Reading a Nanobody Interface on an XRE-Family Domain

A tyrosine on one of the target's helices gives this site its most distinctive feature, a broad ring for packing with a hydroxyl for hydrogen bonding. The target is the XRE-family helix-turn-helix domain of a DNA-binding transcriptional regulator from Tissierellia, and the binder is a nanobody. All structures and binding changes here are computed predictions, not measurements.

Target sequence: MEKIKLGQTIKKYRIKKGITIRELSQTTSISTGFIGDIEANRSRPSYENLVKLVQALDIPIEDIFTTNK

Starting nanobody: EVQLVESGGGVVQPGRSLRLSCAASGFTLSDDAMHWVRQAPGKGLEWIGNIKDKGTTYYNPSLKSLVTISRDDSTNTLYLQMNSLRAEDTAIYYCARLAPSSDPSDPSWQLSWGKGTLVTVSS

Backbone model:
């Protein structure tokens, strides 16, 4: 069993896409404060919100399974 | 202890079908989203699809017509049905559990893998 934190991956792909936290918030309907907390690994998104973030940022799903590699 | 054990792999001829199993212990399969992932020789991981707590399935669009994910809650077993197998489907197939940490103050996820089962598609 492996513990993984997804905040760095989410931030990486947001920066790569060239969008702000506010723009991501508008796309996903996740508050800007919560996105900030997720990216800093202060909070964990629900599975539903994780899916929204992955879709909005075009994160390859495989990268979720290889975080920490 | 969470354990995932894949089985059903082997050598199959192109065009045939194969069903893989993933026996789960230490948790109830229907409580979590469960995933199938494969890795072909010399390649990175490829996500196949998942099944969520209410039985809803999602698939990699490139594989959608070839695969079906199901589960049997009475045996706590996850299945991957593969049809019309091709040589490019040769890979190690893994089931995976991605779940929130059991500690609600811990912002991490728990990722558990099976050991994999090898499928070789060869004439």
């Amino acid at each position: 069993m492996e513990k993984i934190k997804l905040g760095q991956t989410i931030k990486k792909y947001r920066i790569k896409k060239g969008i702000t936290i506010r723009e991501l918030s508008q796309t996903t309907s996740i508050s800007t404060g919560f996105i900030g907390d997720i990216e800093a690994n202060r909070s964990r998104p629900s599975y539903e919100n994780l899916v929204k973030l992955v879709q909005a940022l075009d994160i390859p799903i495989e990268d979720i399974f290889t975080t920490n590699k | 202890e969470v354990q995932l054990v894949e089985s059903g792999g082997g050598v199959v001829q192109p065009g045939r079908s194969l069903r893989l199993s993933c026996a789960a212990s230490g948790f109830t399969l229907s409580d979590d989203a469960m995933h199938w992932v494969r890795q072909a020789p010399g390649k990175g991981l490829e996500w196949i699809g998942n099944i969520k707590d209410k039985g809803t399935t999602y698939y990699n669009p490139s594989l959608k017509s070839l695969v079906t994910i199901s589960r049997d809650d009475s045996t706590n077993t996850l299945y991957l049905q593969m049809n019309s197998l091709r040589a490019e489907d040769t890979a190690i197939y893994y089931c995976a559990r991605l779940a929130p940490s059991s500690d609600p103050s811990d912002p991490s996820w728990q990722l558990s893998w099976g050991k994999g089962t090898l499928v070789t598609v060869s004439s």

Numbering runs sequentially along each chain, without an antibody scheme. That tyrosine, target Tyr47, initially meets Ala33, His35, Asn50, Lys52 and Trp109 from the nanobody's binding loops, CDR1 to CDR3. CDR3 also pairs its backbone with target Glu2 and Ile4, while loop and framework residues surround target Phe65. Each trial makes replacements in the working design, the best nanobody so far, and is compared with it.

Problem 1. What follows from Asn50Ser/Leu98Ile, in CDR2 and CDR3?

Solution. The pair ranks worse and is dropped. Asn50 hydrogen-bonds to target Tyr47, while Leu98 grazes target Tyr47, Leu50 and Ile64. Serine may be too short to keep the bond, but the variant cannot be placed reliably enough to tell.

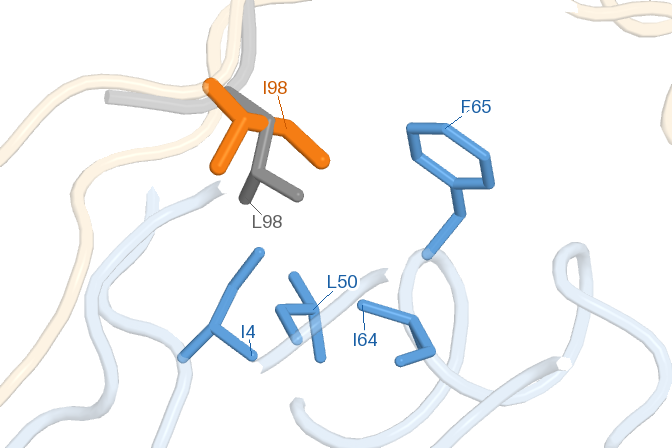
Leu98Ile near target Ile4, Leu50, Ile64 and Phe65, with the old side chain gray, the new one orange and target residues blue. Throughout, dashed lines are the polar contacts of just the one model drawn; the discussion ignores those that don't recur across predictions.

Problem 2. How does Pro100Tyr/Ser108Asp fare in CDR3?

Solution. Predicted affinity falls, so the starting design stays. Tyr100 adds a hydrogen bond to the backbone of target Pro45, and Asp108 forms a salt bridge with target Lys5. However, position 108 loses its backbone bond to target Arg44, and binder Trp109 loses packing against target Arg44 and Pro45. The new polar contacts may cost the loop its fit.

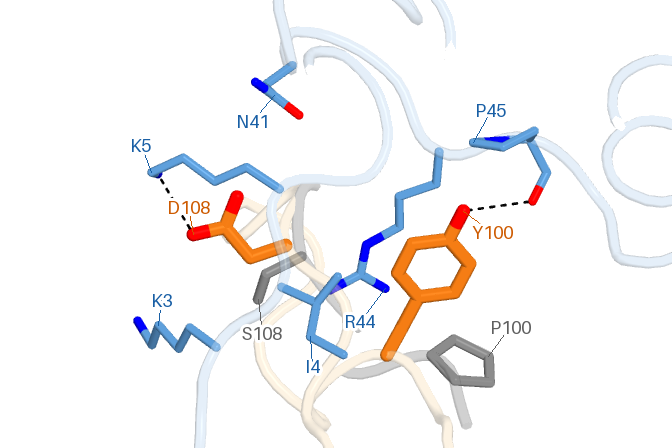
Pro100Tyr/Ser108Asp with target Lys3, Lys5, Arg44 and Pro45.

Problem 3. What does Gln110Glu do in CDR3?

Solution. It is expected to enhance affinity and joins the working design. Gln110 rests against target Met1, whereas glutamate only brushes target Glu2 and Lys3. Binder Pro107 also shifts from target Asn41 to Arg42. Attraction to Lys3 is plausible, but the contacts offer no clear explanation.

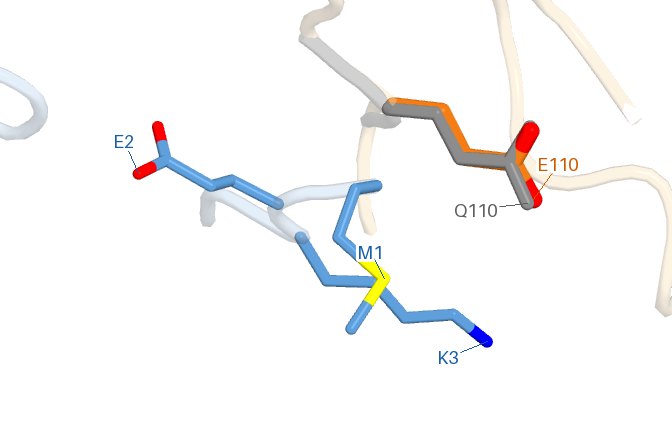
Gln110Glu beside target Met1, Glu2 and Lys3.

Problem 4. What happens with the charged CDR3 replacements Pro107Glu/Glu110Arg?

Solution. Predicted affinity falls sharply, and neither is kept. Pro107 normally lies against target Arg42 and Ser43, and the variant has no dependable modelled position. Losing proline may loosen the loop, and arginine may repel target Lys3.

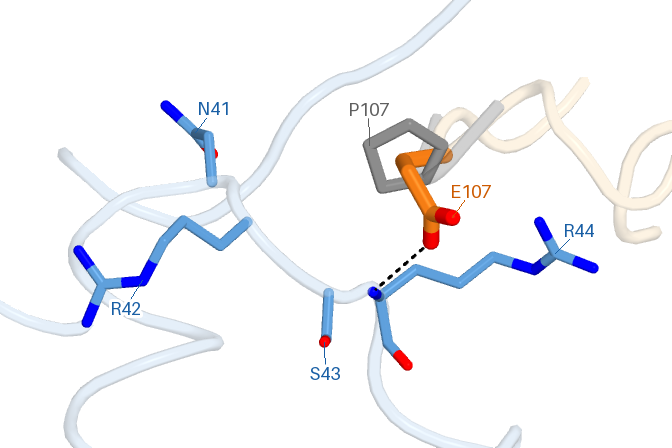
Pro107Glu with target Asn41, Arg42, Ser43 and Arg44.

Problem 5. How does Ala33Asp in CDR1 compare?

Solution. It is predicted to impair binding, so alanine stays. Both side chains touch target Tyr47, but with aspartate present, binder Trp109 loses its contact with that ring. A carboxylate is costly to shield from water and probably suits this aromatic surface less than a methyl group does.

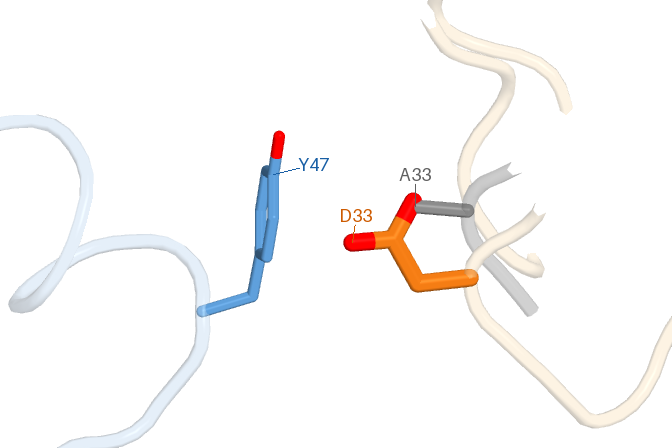
Ala33Asp beside target Tyr47.

Problem 6. What comes of Glu110Phe/Leu111Val in CDR3?

Solution. The combination is expected to hurt and is set aside. Phe110 lies against target Met1 and Lys3, and Val111 keeps the backbone bond to target Glu2 while touching Ile4 and Phe65. Elsewhere, binder Trp47 leaves target Phe65 and binder Leu98 leaves target Ile4, losses that may outweigh the local gains.

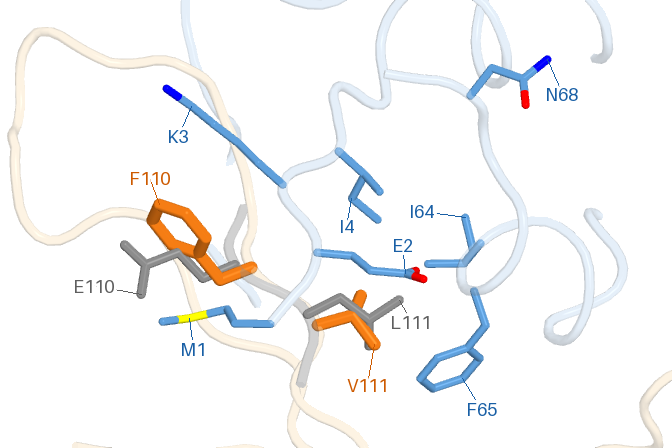
Glu110Phe/Leu111Val with target Met1, Glu2, Lys3, Ile4 and Phe65.

Problem 7. What is the effect of Ala96Trp at the base of CDR3?

Solution. It ranks worse, leaving the working design unchanged. Tryptophan contacts target Phe65 just as alanine does, and binder Leu98 now reaches it too, but framework Trp113 moves from Phe65 to target Glu2. The added bulk seems to displace an existing aromatic partner.

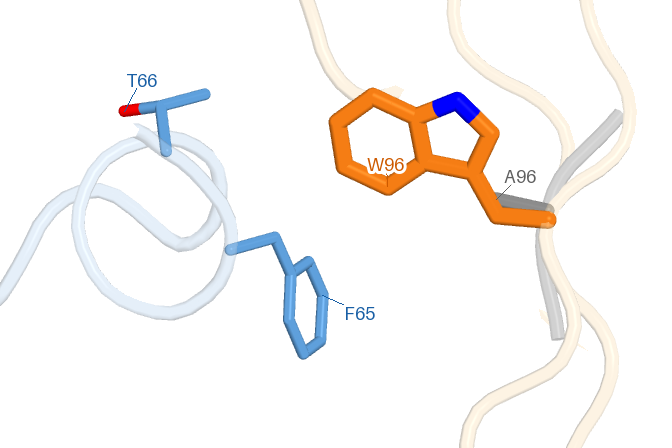
Ala96Trp near target Phe65 and Thr66.

Problem 8. Where does Trp109Pro, in CDR3, rank?

Solution. It ranks far worse and is discarded. Trp109 fills a pocket formed by target Ile4, Leu6, Arg44 through Tyr47, and Leu50, and its backbone bonds to that of Ile4. No trustworthy complex emerges with proline, which lacks both the large ring and a backbone NH. Either loss could matter.

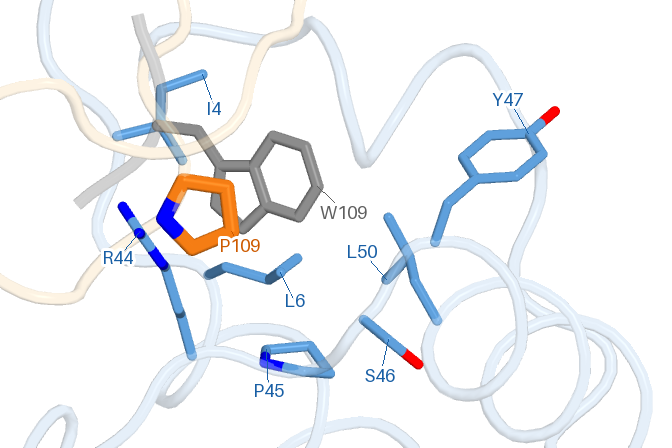
Trp109Pro among target Ile4, Leu6, Arg44, Tyr47 and Leu50.

Problem 9. What about Ser101Val/Trp109Val in the same loop?

Solution. These are expected to reduce affinity and are not kept. Val101 gains packing against target Lys3. Val109 preserves the backbone bond to target Ile4 but no longer reaches Pro45, Ser46, Tyr47 or Leu50, which suggests an underfilled pocket.

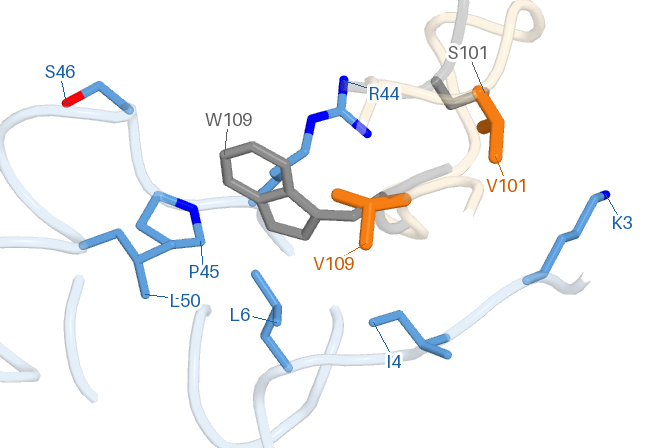
Ser101Val/Trp109Val with target Lys3, Ile4, Leu6, Arg44 and Leu50.

Problem 10. How does Lys52Tyr/Pro107Gly, spanning CDR2 and CDR3, turn out?

Solution. Predicted affinity falls, and the working design stands. Tyr52 keeps contact with target Tyr47 and adds Val51, but binder Asn50 loses its hydrogen bond to Tyr47, which bonds to the backbone of binder Leu98 instead. Gly107 gives up proline's packing against target Arg42 and Ser43. Either replacement could be responsible.

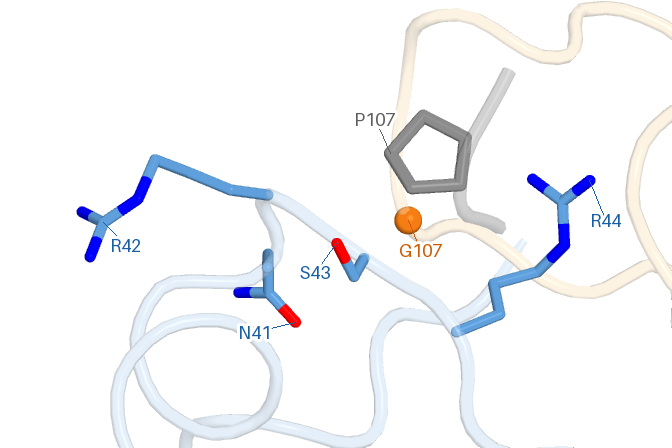
Pro107Gly beside target Asn41, Arg42, Ser43 and Arg44.

Problem 11. What does Leu98Arg/Ser101Tyr do in CDR3?

Solution. It is predicted to impair binding severely and is dropped. In the working design, Leu98 touches target Ile4, and Ser101 skims target Lys3 and Arg44. The variant's placement is uncertain, but a charge among nonpolar residues and crowding by tyrosine are both plausible costs.

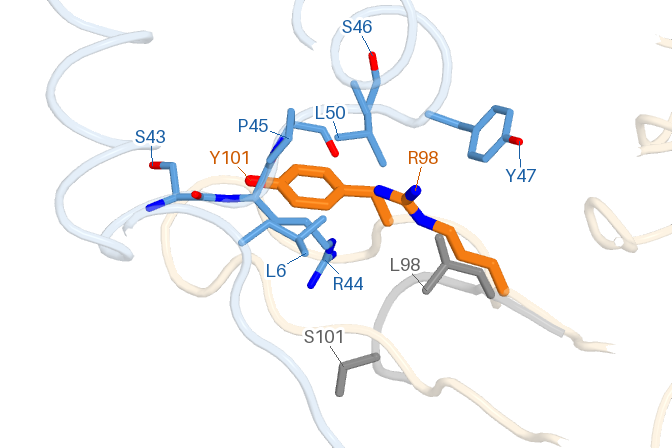
Leu98Arg/Ser101Tyr laid onto the earlier design's pose, with target Leu6, Arg44, Tyr47 and Leu50.

Problem 12. How does Leu98Phe/Ser101Gly fare at those positions?

Solution. Predicted affinity rises, and both enter the working design. Phe98 trades leucine's contact with target Ile4 for Leu50, Ile64 and Phe65, while Gly101 only grazes target Arg44. The ring probably fills this hydrophobic patch better, though glycine's flexibility may also contribute.

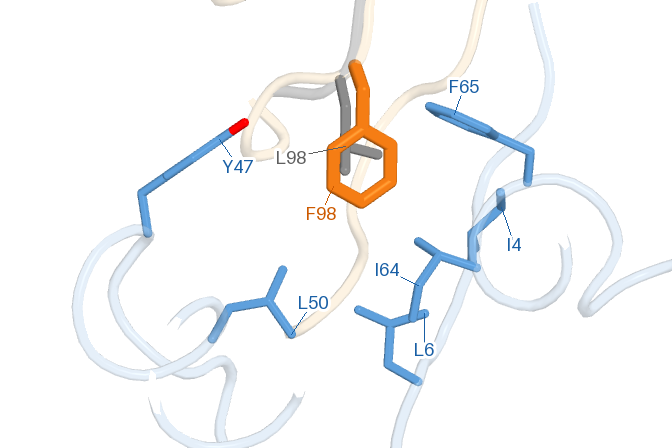
Leu98Phe among target Ile4, Leu50, Ile64 and Phe65.

Problem 13. What follows from Pro107Gly/Ser108Gly in CDR3?

Solution. The pair is expected to hurt and is left behind. Proline's packing along target Asn41 through Arg44 fades to light contact. Position 108 keeps its backbone bond to target Arg44 but leaves Lys3, and binder Asp106 loses its own bond to Arg44. Adjacent glycines may make the loop too mobile.

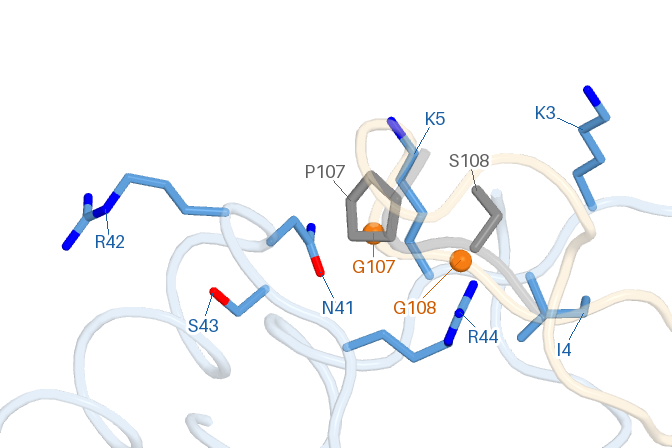
Pro107Gly/Ser108Gly with target Lys3, Lys5 and Asn41 through Arg44.

Problem 14. Where does the CDR3 pair Phe98Tyr/Asp106Phe rank?

Solution. It ranks far worse, so neither is retained. No reliable arrangement is found, but Phe106 cannot make aspartate's salt bridge with target Lys3. Tyr98 may also push a hydroxyl into the nonpolar patch of target Leu50, Ile64 and Phe65.

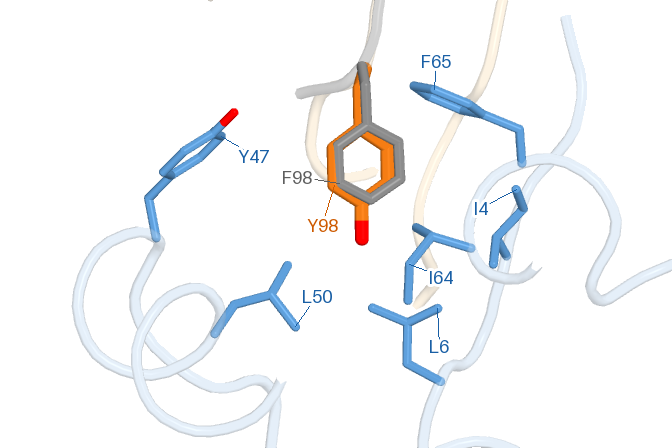
Phe98Tyr laid onto the earlier design's pose, near target Leu50, Ile64 and Phe65.

Problem 15. What is the effect of Ser102Pro/Trp109Tyr in CDR3?

Solution. It is predicted to improve binding, and both are carried forward. Tyr109 retains the backbone bond to target Ile4 and packing against Leu6, Arg44, Tyr47 and Leu50. It adds hydrogen bonds to the backbone of target Pro45, Ser46 and Tyr47, apparently satisfying the pocket's polar edge. Binder Asp103 also gains a backbone bond to target Arg44. Neither residue at 102 makes lasting contact, so any benefit from proline probably comes through loop shape.

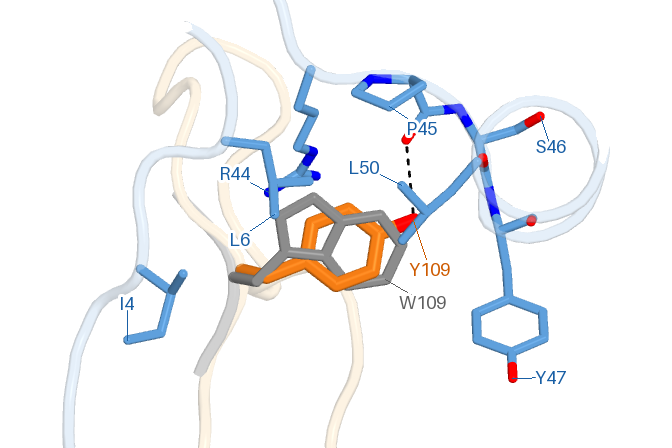
Trp109Tyr with target Ile4, Leu6, Arg44 through Tyr47, and Leu50.

Problem 16. How does Asp103Glu/Leu111Lys in CDR3 compare?

Solution. Predicted affinity falls steeply, and the pair is discarded. Leu111 sits against target Ile4 and Phe65, likely a poor setting for lysine's charge. Lengthening Asp103 might also disturb its backbone bond to target Arg44. Without a credible modelled complex, both explanations remain tentative.

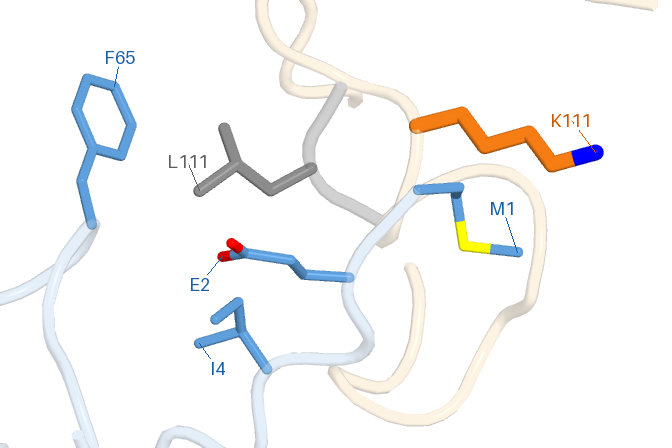
Leu111Lys laid onto the earlier design's pose, with target Met1, Glu2, Ile4 and Phe65.

Problem 17. What comes of Lys52Asn/Glu110Phe, in CDR2 and CDR3?

Solution. It is expected to reduce affinity greatly and is not adopted. Asn52 loses lysine's packing against target Tyr47. Phe110 touches target Met1, as Glu110 now does, and adds Lys3. Meanwhile, binder Tyr109 loses its bonds to target Ser46 and Tyr47, and binder Asp103 its bond to Arg44, suggesting that the disturbance spreads into the pocket.

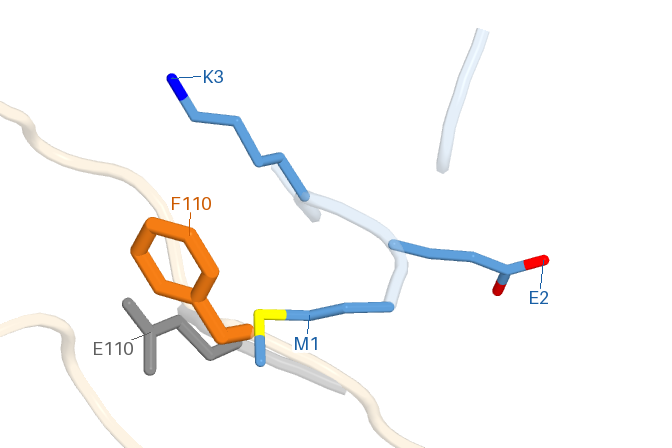
Glu110Phe beside target Met1, Glu2 and Lys3.

Problem 18. What happens with Tyr109Phe in CDR3?

Solution. It ranks worse, so tyrosine stays. Phenylalanine keeps the backbone bond to target Ile4 and much of the packing, but cannot hydrogen-bond to Pro45, Ser46 or Tyr47. Binder Gly101 and Asp103 also lose backbone bonds to target Arg44. Since only the hydroxyl is removed, this trial supports its value.

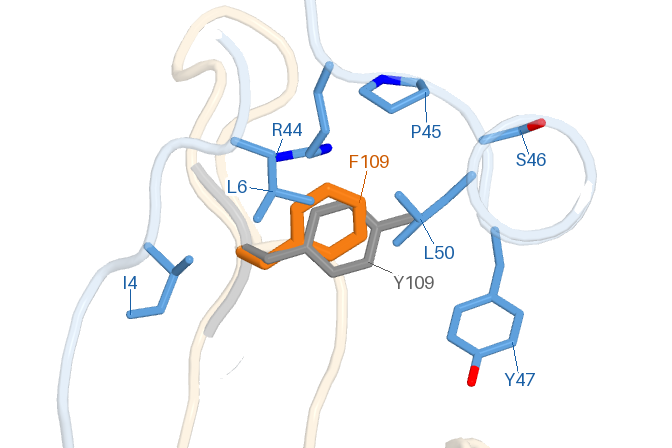
Tyr109Phe among target Ile4, Leu6, Arg44 through Tyr47, and Leu50.

Problem 19. How does Asp106Lys fare in CDR3?

Solution. It is predicted to impair binding strongly, and aspartate remains. The backbone bond to target Arg44 survives, but the salt bridge with target Lys3 disappears. Attraction between opposite charges probably gives way to repulsion between lysines.

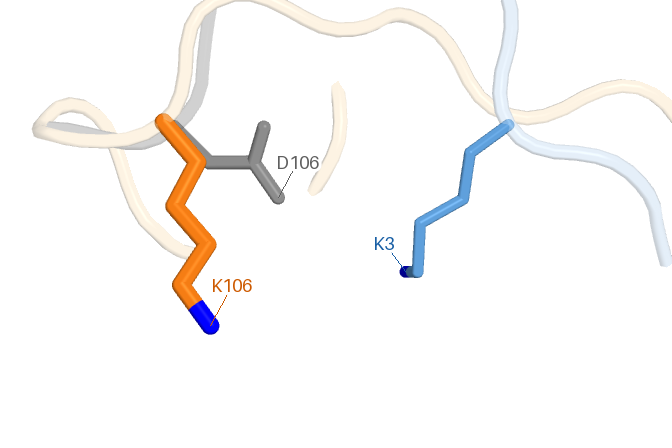
Asp106Lys beside target Lys3.

The best design overall carries Leu98Phe/Ser101Gly/Ser102Pro/Trp109Tyr/Gln110Glu. It ranks far better than the start, and its interface is predicted with confidence.

Final nanobody: EVQLVESGGGVVQPGRSLRLSCAASGFTLSDDAMHWVRQAPGKGLEWIGNIKDKGTTYYNPSLKSLVTISRDDSTNTLYLQMNSLRAEDTAIYYCARFAPGPDPSDPSYELSWGKGTLVTVSS

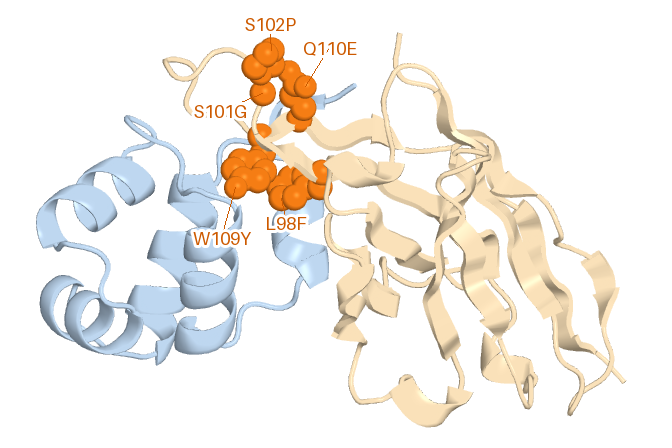
The whole final complex, with the target pale blue, the binder pale orange and side chains that differ from the start as orange spheres.

The predictions favor a binder whose CDR3 backbone pairs with target Glu2 and Ile4 and offers hydrogen bonds to target Arg44. The clearest side-chain preferences are tyrosine at binder position 109, combining pocket packing with hydrogen bonds, and aspartate at 106, facing target Lys3. Glutamate is preferred to glutamine at 110, for less obvious reasons.

Paired replacements suggest, less directly, that binder Phe98 and Leu111 suit the hydrophobic surface around target Ile4 and Phe65, that binder Pro107 suits the target's loop, and that binder Asn50 and Lys52 should stay beside target Tyr47. Binder Gly101 and Pro102 may help shape CDR3. The predictions disfavor aspartate at binder position 33, tryptophan at 96, a small residue at 109 and positive charge at 106, and probably any charge buried at 98 or 111. They also caution against new contacts that cost existing ones.